# Reading a nanobody interface, one side chain at a time

Our target is a bacterial YdhG-like domain-containing protein.

Here is its sequence: MEKEKTVEAYLTKNENWRNELEKLRAILLRTELTEAIKWGIPTYMAHGKKILAMGAFKHHVALWFHNGVFLKDEKNVLINANEEKTRGLRQWRFASADEIDADLVYRYVLEAIQNQKEGKEIKPESKKISMPVELKEALDTDKELKSEFFALSPGKQKEYAEFIGSAKQESTRNTRLEKCKPIILTSKGLHEKYRK

And here is the starting nanobody, numbered sequentially along the chain: DVQLVESGGGLVQAGGSLRLSCAASGFTLSSYYMYWGRQAPGKGREWVSGIFSTTGDTAYASSVKGRFTISRDNAKNTLYLQMNNLKPEDTALYYCARQEKVGGRAKNYWGQGTQVTVSS

The two are predicted to dock like this:
């Protein structure tokens, strides 16, 4: 159990926002959602899957819809607070209990549950391997390395490509490449030494 | 015009009961989320209890659950709050509110409120 082991404990810790959180909680518990604490925040699930969470911040409370991108959101109340890093997560923020449109929240939650039942989800984009120049050159000039690299699963190939290519400096990319060569030649993925 | 007129407040001893009424005019009460809020001296407004429009489901703040009952009479276009086992901390100006359906943010219409004072 995390630090806040119950939703009631979370409400007590966030007493300044208790009235708002209780109003939201009352709406959520009218649905088939089950309530739990996950990673210290109130989380609401249906059929073993996360639908949304709620929580308090310095200046507002919010709902986070796990697959909020599939909500119609005809009232344009949802935001993507981290557009560069999340494709499905959407937030609805409230600065007071008076701002909480209880009927609208209820309808959004029912839609979110239905979307999950229908299997709507963000599928990963096709994982094209973005090959760093250094890795590509090494594979083009070393037939044994090339053979072993492409015998790896696509996921393992991606691990190496990302490890080498994420370095901003060419010298670092080359150093990482040299570290990877012996591991590749033993037919292992980069992260297999860390799986323990 | 939209109007909400609360009544039924007063002075009551701890442990007592009151029934508040909110007469609505200018709109159909059952078409909106309706709620009771309260404001104690020196404090901000606090949501107390709400009743959902179409379904009629009810919800309560934990401080009043089990003691207060919200209801409505659609024929009289009136919202009620039955308050039982009143405590001094329930002392506040009680108001009913209609939650507006326009736009992406809730906008509320408020009554003037009715004073409830609970003596020990």
């Amino acid at each position: 159990m995390e630090k806040e082991k119950t939703v009631e404990a979370y409400l007590t810790k966030n007493e300044n926002w208790r009235n708002e959180l209780e109003k939201l909680r009352a709406i959520l518990l009218r649905t088939e959602l089950t309530e739990a604490i996950k990673w210290g925040i109130p989380t609401y699930m249906a059929h073993g899957k996360k639908i949304l969470a709620m929580g308090a911040f310095k200046h507002h409370v919010a709902l986070w819809f796990h697959n909020g991108v599939f909500l119609k959101d005809e009232k344009n109340v949802l935001i993507n607070a981290n557009e560069e890093k999340t494709r499905g997560l959407r937030q609805w923020r409230f600065a007071s209990a008076d701002e909480i449109d209880a009927d609208l929240v209820y309808r959004y939650v029912l839609e979110a549950i239905q979307n999950q039942k229908e299997g709507k989800e963000i599928k990963p984009e096709s994982k094209k391997i973005s090959m760093p120049v250094e890795l590509k050159e090494a594979l083009d000039t070393d037939k044994e390395l090339k053979s072993e690299f492409f015998a790896l699963s696509p996921g393992k190939q991606k691990e190496y490509a990302e490890f080498i290519g994420s370095a901003k400096q060419e010298s670092t990319r080359n150093t990482r490449l040299e570290k990877c060569k012996p591991i590749i030649l033993t037919s292992k993925g980069l992260h297999e030494k860390y799986r323990k | 015009d939209v109007q909400l007129v609360e009544s039924g407040g007063g002075l009551v001893q701890a442990g007592g009961s009151l029934r508040l009424s909110c007469a609505a005019s200018g709109f159909t009460l059952s078409s909106y989320y309706m709620y009771w809020g309260r404001q104690a001296p020196g404090k901000g407004r606090e949501w107390v209890s709400g009743i959902f429009s179409t379904t009629g489901d009810t919800a309560y703040a934990s401080s009043v659950k089990g003691r207060f009952t919200i209801s409505r009479d659609n024929a009289k276009n009136t919202l009620y709050l039955q308050m039982n086992n009143l405590k001094p901390e329930d002392t506040a100006l009680y108001y009913c509110a209609r939650q507006e359906k326009v736009g992406g943010r809730a906008k509320n219409y408020w009554g003037q409120g009715t004073q409830v004072t609970v003596s020990s």

Every structure and effect here comes from comparing computer predictions of the interface, and none is measured.

## CDR2 and the target's R30

We begin with F52D+S53K+D57V, all in the nanobody's CDR2. Our baseline is the parent, meaning the best design so far, and against it these replacements lower predicted affinity.

In the parent, F52 rests against the target's I27, R30, A102 and D103. The binder's S53 hydrogen-bonds to target D103, and its D57 forms a salt bridge with target R30. The variant gives up a ring, a hydroxyl and a well-placed charge together, and it has no reliable pose, so we cannot divide the blame.

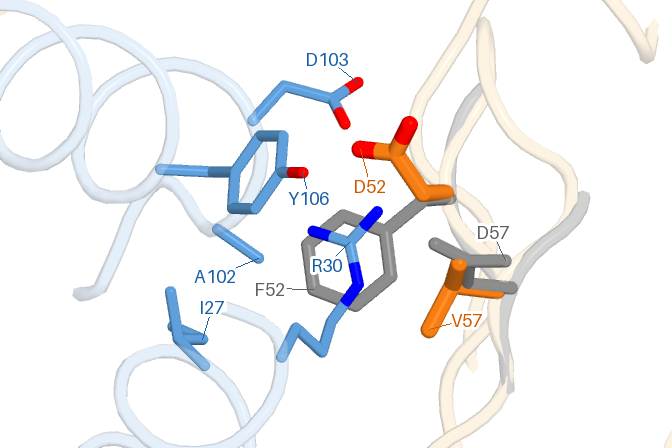
F52D and D57V are laid onto the parent's pose, with old side chains gray, new ones orange, and target residues including I27, R30 and D103 blue. Dashes in these pictures mark polar contacts in a single prediction; some don't hold up in repeat predictions, and the text doesn't count them.

Round two tries F52V alone, and predicted engagement of the target wanes sharply. Valine is still hydrophobic, but the variant cannot be placed with confidence. My inference is that it takes a broad ring to span the gap from the target's I27 and R30 to its A102.

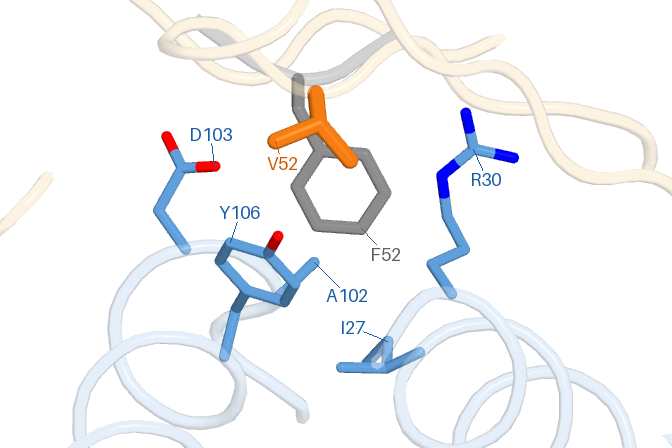
F52V is shown with the target's I27, R30, A102, D103 and Y106.

## CDR3 against the target's backbone

Now take Q99T. Relative to the parent, it is predicted to bind far worse. The binder's Q99 hydrogen-bonds to the backbone of target I100 and A102 and leans on D101 between them. Threonine is polar too, but may be too short to make those bonds, and no dependable pose emerges.

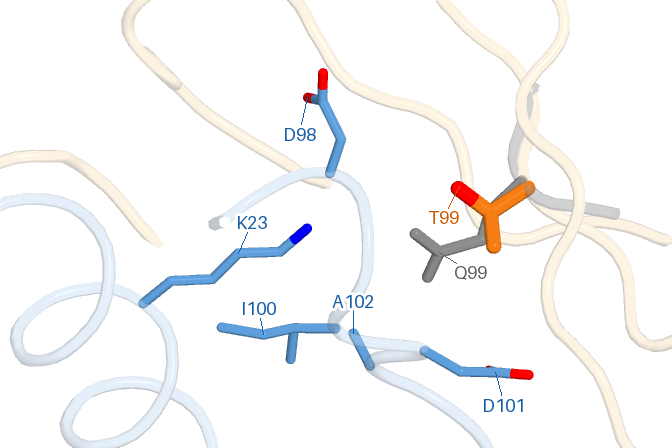
Q99T is overlaid on the parent's pose near target D98, I100, D101 and A102.

At the same position, Q99V makes the modelled interaction much weaker than the parent's. Valine's side chain cannot form hydrogen bonds at all, which plausibly costs the hold on the target's backbone. Again the placement is uncertain, and the starting design remains our parent.

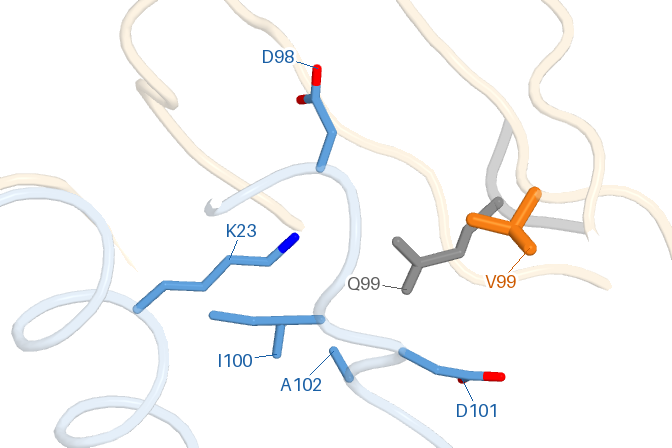
Q99V is set in the parent's pose beside target I100, D101 and A102.

## The CDR2 turn

For T55S, the predicted binding outlook is positive. Threonine hydrogen-bonds to the target's R30, and serine does the same with one methyl group fewer. Elsewhere, the binder's framework W47 picks up contact with target E22, but the local contacts do not explain the gain. We carry T55S forward.

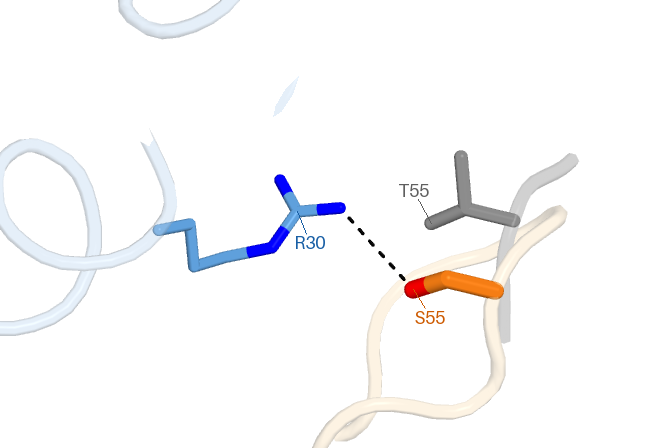
T55S appears next to the target's R30.

## CDR3 and the target's loops

Round six is K101F. With the parent as the baseline, it raises predicted affinity by a wide margin. The lysine only grazes the target's K75, D101 and D103. Phenylalanine settles against target K75, V77, D101 and L104, and its backbone hydrogen-bonds to that D101.

The neighbors adjust: binder Y35 loses its bond to target D98, and binder Q99 shifts its bonding from the backbone of target D98 toward that of A102. The likely benefit is that the ring covers nonpolar surface the lysine leaves exposed. K101F joins the parent.

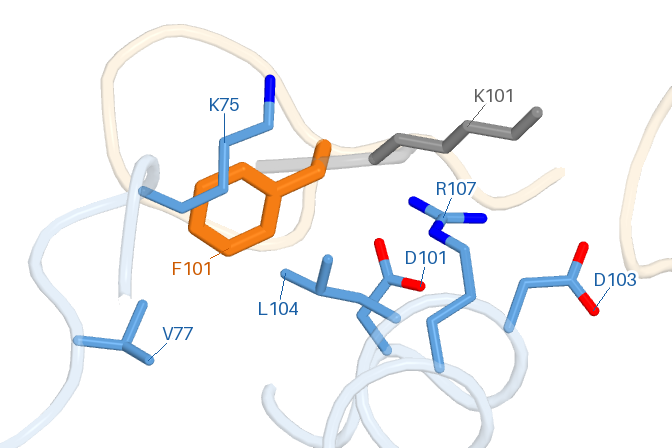
K101F is drawn among the target's K75, V77, D101, D103 and L104.

Next comes Q99R, and modelled engagement falls away steeply. Glutamine's neutral amide bonds to the backbone of target I100 and A102, whereas the arginine variant finds no trustworthy pose. Arginine has hydrogen-bond donors to spare, so I suspect it is too bulky here.

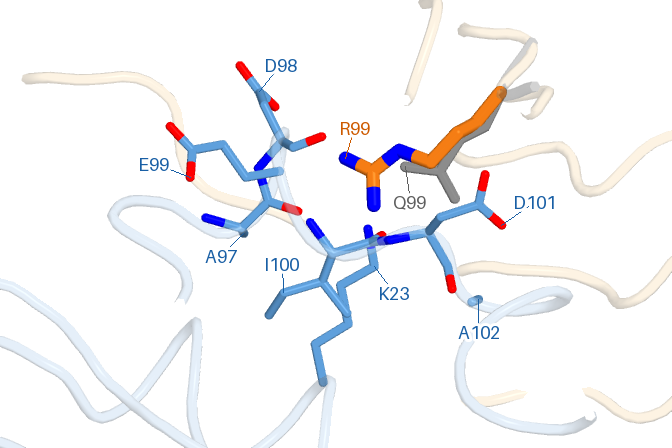
Q99R is placed on the parent's pose alongside target residues A97 through A102.

## Around the target's D103

We turn to CDR1 with Y32R, which is expected to bind far worse than the parent. You might hope for a salt bridge to the target's D103, but arginine only brushes it, just as tyrosine does.

The changes show up in CDR3. The binder's F101 loses its backbone bond to target D101, and its A106 loses contact with the same residue, although its Q99 regains a bond to the backbone of target D98. The damage may therefore be indirect.

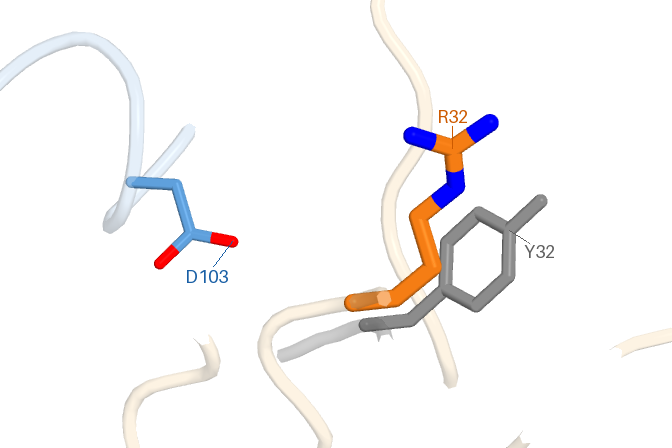
Y32R is shown with the target's D103.

Over in CDR2, S53H makes the predicted interaction much weaker than the parent's. Both serine and histidine hydrogen-bond to target D103, so the contacts leave this result unexplained. The larger ring may be awkward to accommodate. Notice that keeping a hydrogen bond does not guarantee keeping the predicted affinity.

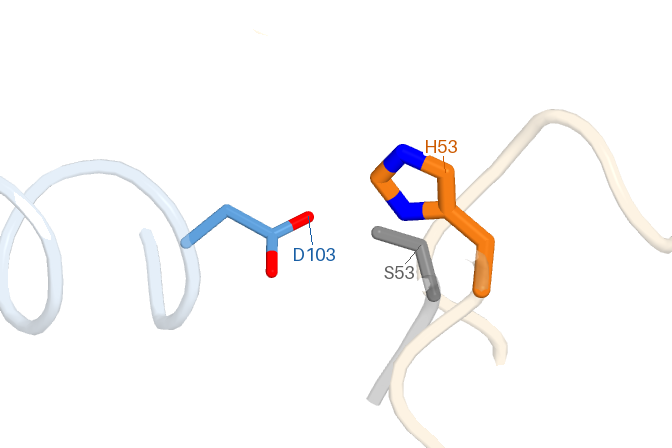
S53H is drawn beside the target's D103.

## CDR3 between the target's D98 and W92

Round ten combines T54K+Q99T+F101R, and the computed binding outlook is favorable. Binder position 54 makes no lasting target contact before or after. T99 still leans on target D101, but bonds to the backbone of target D98 in place of I100 and A102. R101 keeps the ring's contacts with target V77 and L104, gives up K75 and D101, reaches W92, and hydrogen-bonds to the backbone of target E99. Arginine may suit this spot because it offers a greasy stem with a polar tip.

Meanwhile, the binder's Y35 recovers its bond to target D98, its Y33 presses against target D103, and its G104 pairs backbone to backbone with target K75. Binder A106 lets go of target D101.

Remember that Q99T alone is a large predicted loss in the starting design. Its effect seems to depend on its surroundings, and we cannot credit any single replacement here. All three go forward.

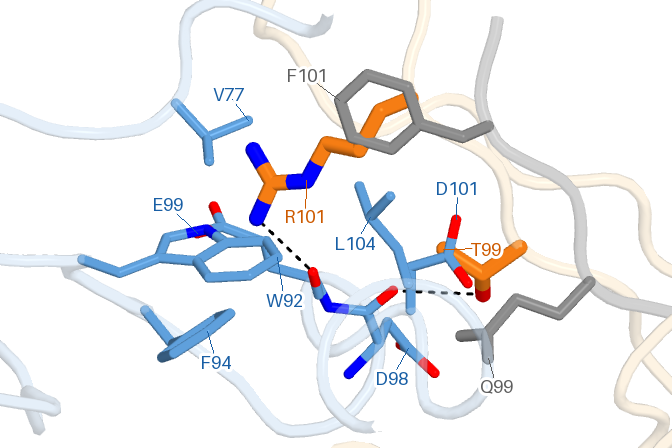
F101R and Q99T are shown with target V77, W92, D98, E99, D101 and L104.

From that parent, T99L lowers predicted affinity drastically. Leucine lacks the hydroxyl that bonds to the backbone of target D98, and the variant has no convincing pose. A larger, nonpolar side chain probably sits poorly against this polar backbone.

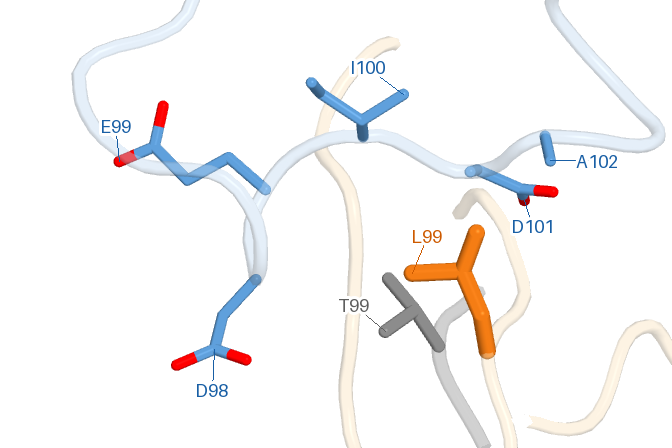
T99L is superimposed on the parent's pose by target residues D98 through A102.

## The CDRs across the site

With D57S+T99L+R101Y, predicted engagement drops steeply. These replacements remove the charge that pairs with target R30, the hydroxyl that bonds to target D98, and the arginine that reaches target E99. We have no reliable new pose to inspect. Since T99L alone already causes a large loss, we learn little about the other two.

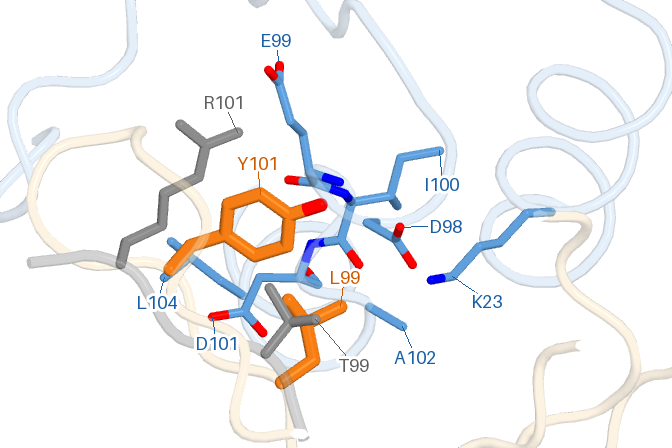
R101Y and T99L are laid onto the parent's pose near target D98, E99, D101 and L104.

Now consider F52Y+D57R+G104L. By prediction, it binds far worse than the parent, and it sits differently on the target. Y52 leaves the target's I27, R30 and A102 for the stretch from N16 to E20. R57 merely skims target N19, and L104 lies along target E2 to K5, trading the backbone bond with K75 for one with K5.

Putting a positive charge opposite target R30 could well disfavor the old pose, though this round does not isolate that. Fresh contacts alone do not make an improvement.

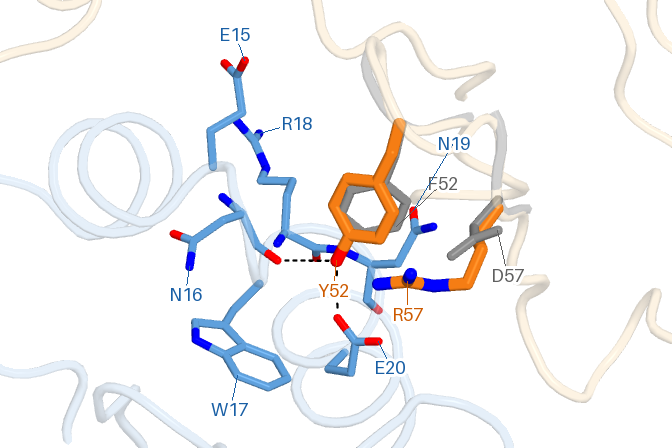
F52Y and D57R are shown by target residues E15 through E20, with the parent laid onto the variant's pose.

The combination M34E+D57G+G104N makes the computed interaction far weaker than the parent's, and leaves the pose unresolved. Binder M34 has no steady target contact, and it usually points into a nanobody's core, where a charge would be unwelcome. D57G removes the salt bridge to target R30, while G104N may restrict the loop that meets target K75. Any of these could contribute.

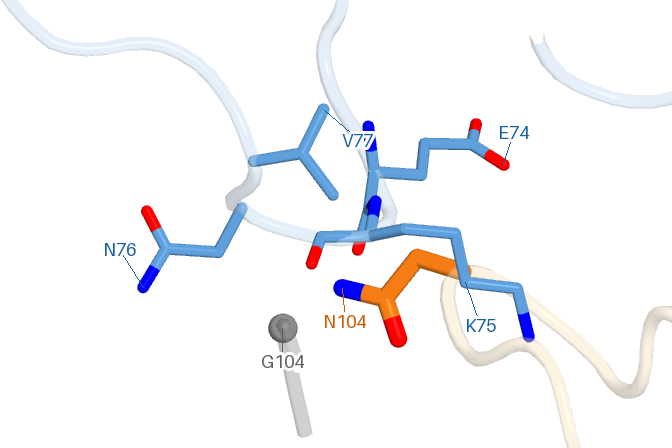
G104N is overlaid on the parent's pose beside target E74, K75, N76 and V77.

For F52L+R101Y+N108E, the predicted outlook is strongly negative. No confident placement emerges, so we reason from the parent. Leucine removes the ring lying against target I27, and tyrosine may not reproduce arginine's bond to target E99. Binder N108 touches target D98 and bonds to its backbone, so glutamate there would bring like charges together. We cannot separate these effects.

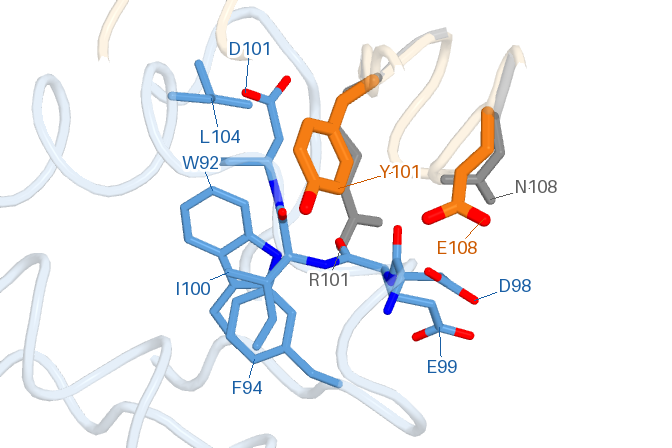
R101Y and N108E are set in the parent's pose with target W92, D98, E99 and L104.

## CDR3 beside the target's D98

Against the parent, T99A greatly lowers modelled affinity. Threonine bonds to the backbone of target D98 and rests on target D101, while alanine hardly reaches D98. The pose shifts, and contacts come apart between binder Y33 and target D103, binder R101 and target V77, and binder G104 and target K75. This suggests that the small polar side chain helps hold the wider interface in register.

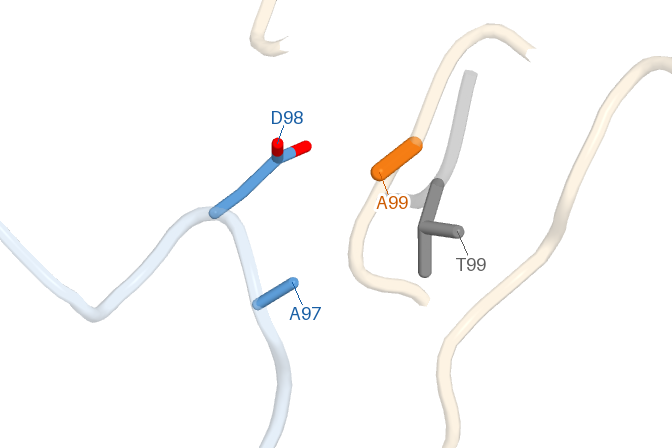
T99A appears near target A97 and D98, with the parent laid onto the variant's pose.

## The whole interface

Our best design is the one from round ten, carrying T54K+T55S+Q99T+K101R relative to the start. It is predicted to bind far better than the starting nanobody, and its interface is modelled with confidence.

Here is its sequence: DVQLVESGGGLVQAGGSLRLSCAASGFTLSSYYMYWGRQAPGKGREWVSGIFSKSGDTAYASSVKGRFTISRDNAKNTLYLQMNNLKPEDTALYYCARTERVGGRAKNYWGQGTQVTVSS

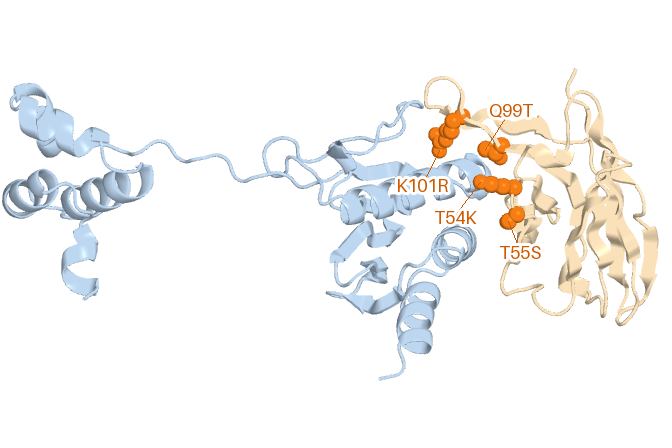
The whole complex shows the target in pale blue and the binder in pale orange, with side chains that differ from the start as orange spheres.

So what does this target want? Around its I27, R30 and A102, the predictions favor phenylalanine at binder position 52, with serine at 55 and aspartate at 57 to meet that arginine, although 57 is never varied alone. Near target D103, they favor keeping the binder's S53 and Y32.

In CDR3, they favor a neutral side chain at 99 that can hydrogen-bond to the target's backbone: glutamine in the starting context, or threonine alongside binder K54 and R101. Position 101 does best with a large side chain that covers target V77 and L104. The binder's Y33, Y35, R45, W47, S62, G104 and N108 supply supporting contacts, though none is tested on its own.

The predictions argue against shrinking the ring at 52, enlarging 53, putting arginine at 32, or making 99 nonpolar or bulky and charged. More tentatively, they also argue against facing the target's R30 or D98 with a like charge.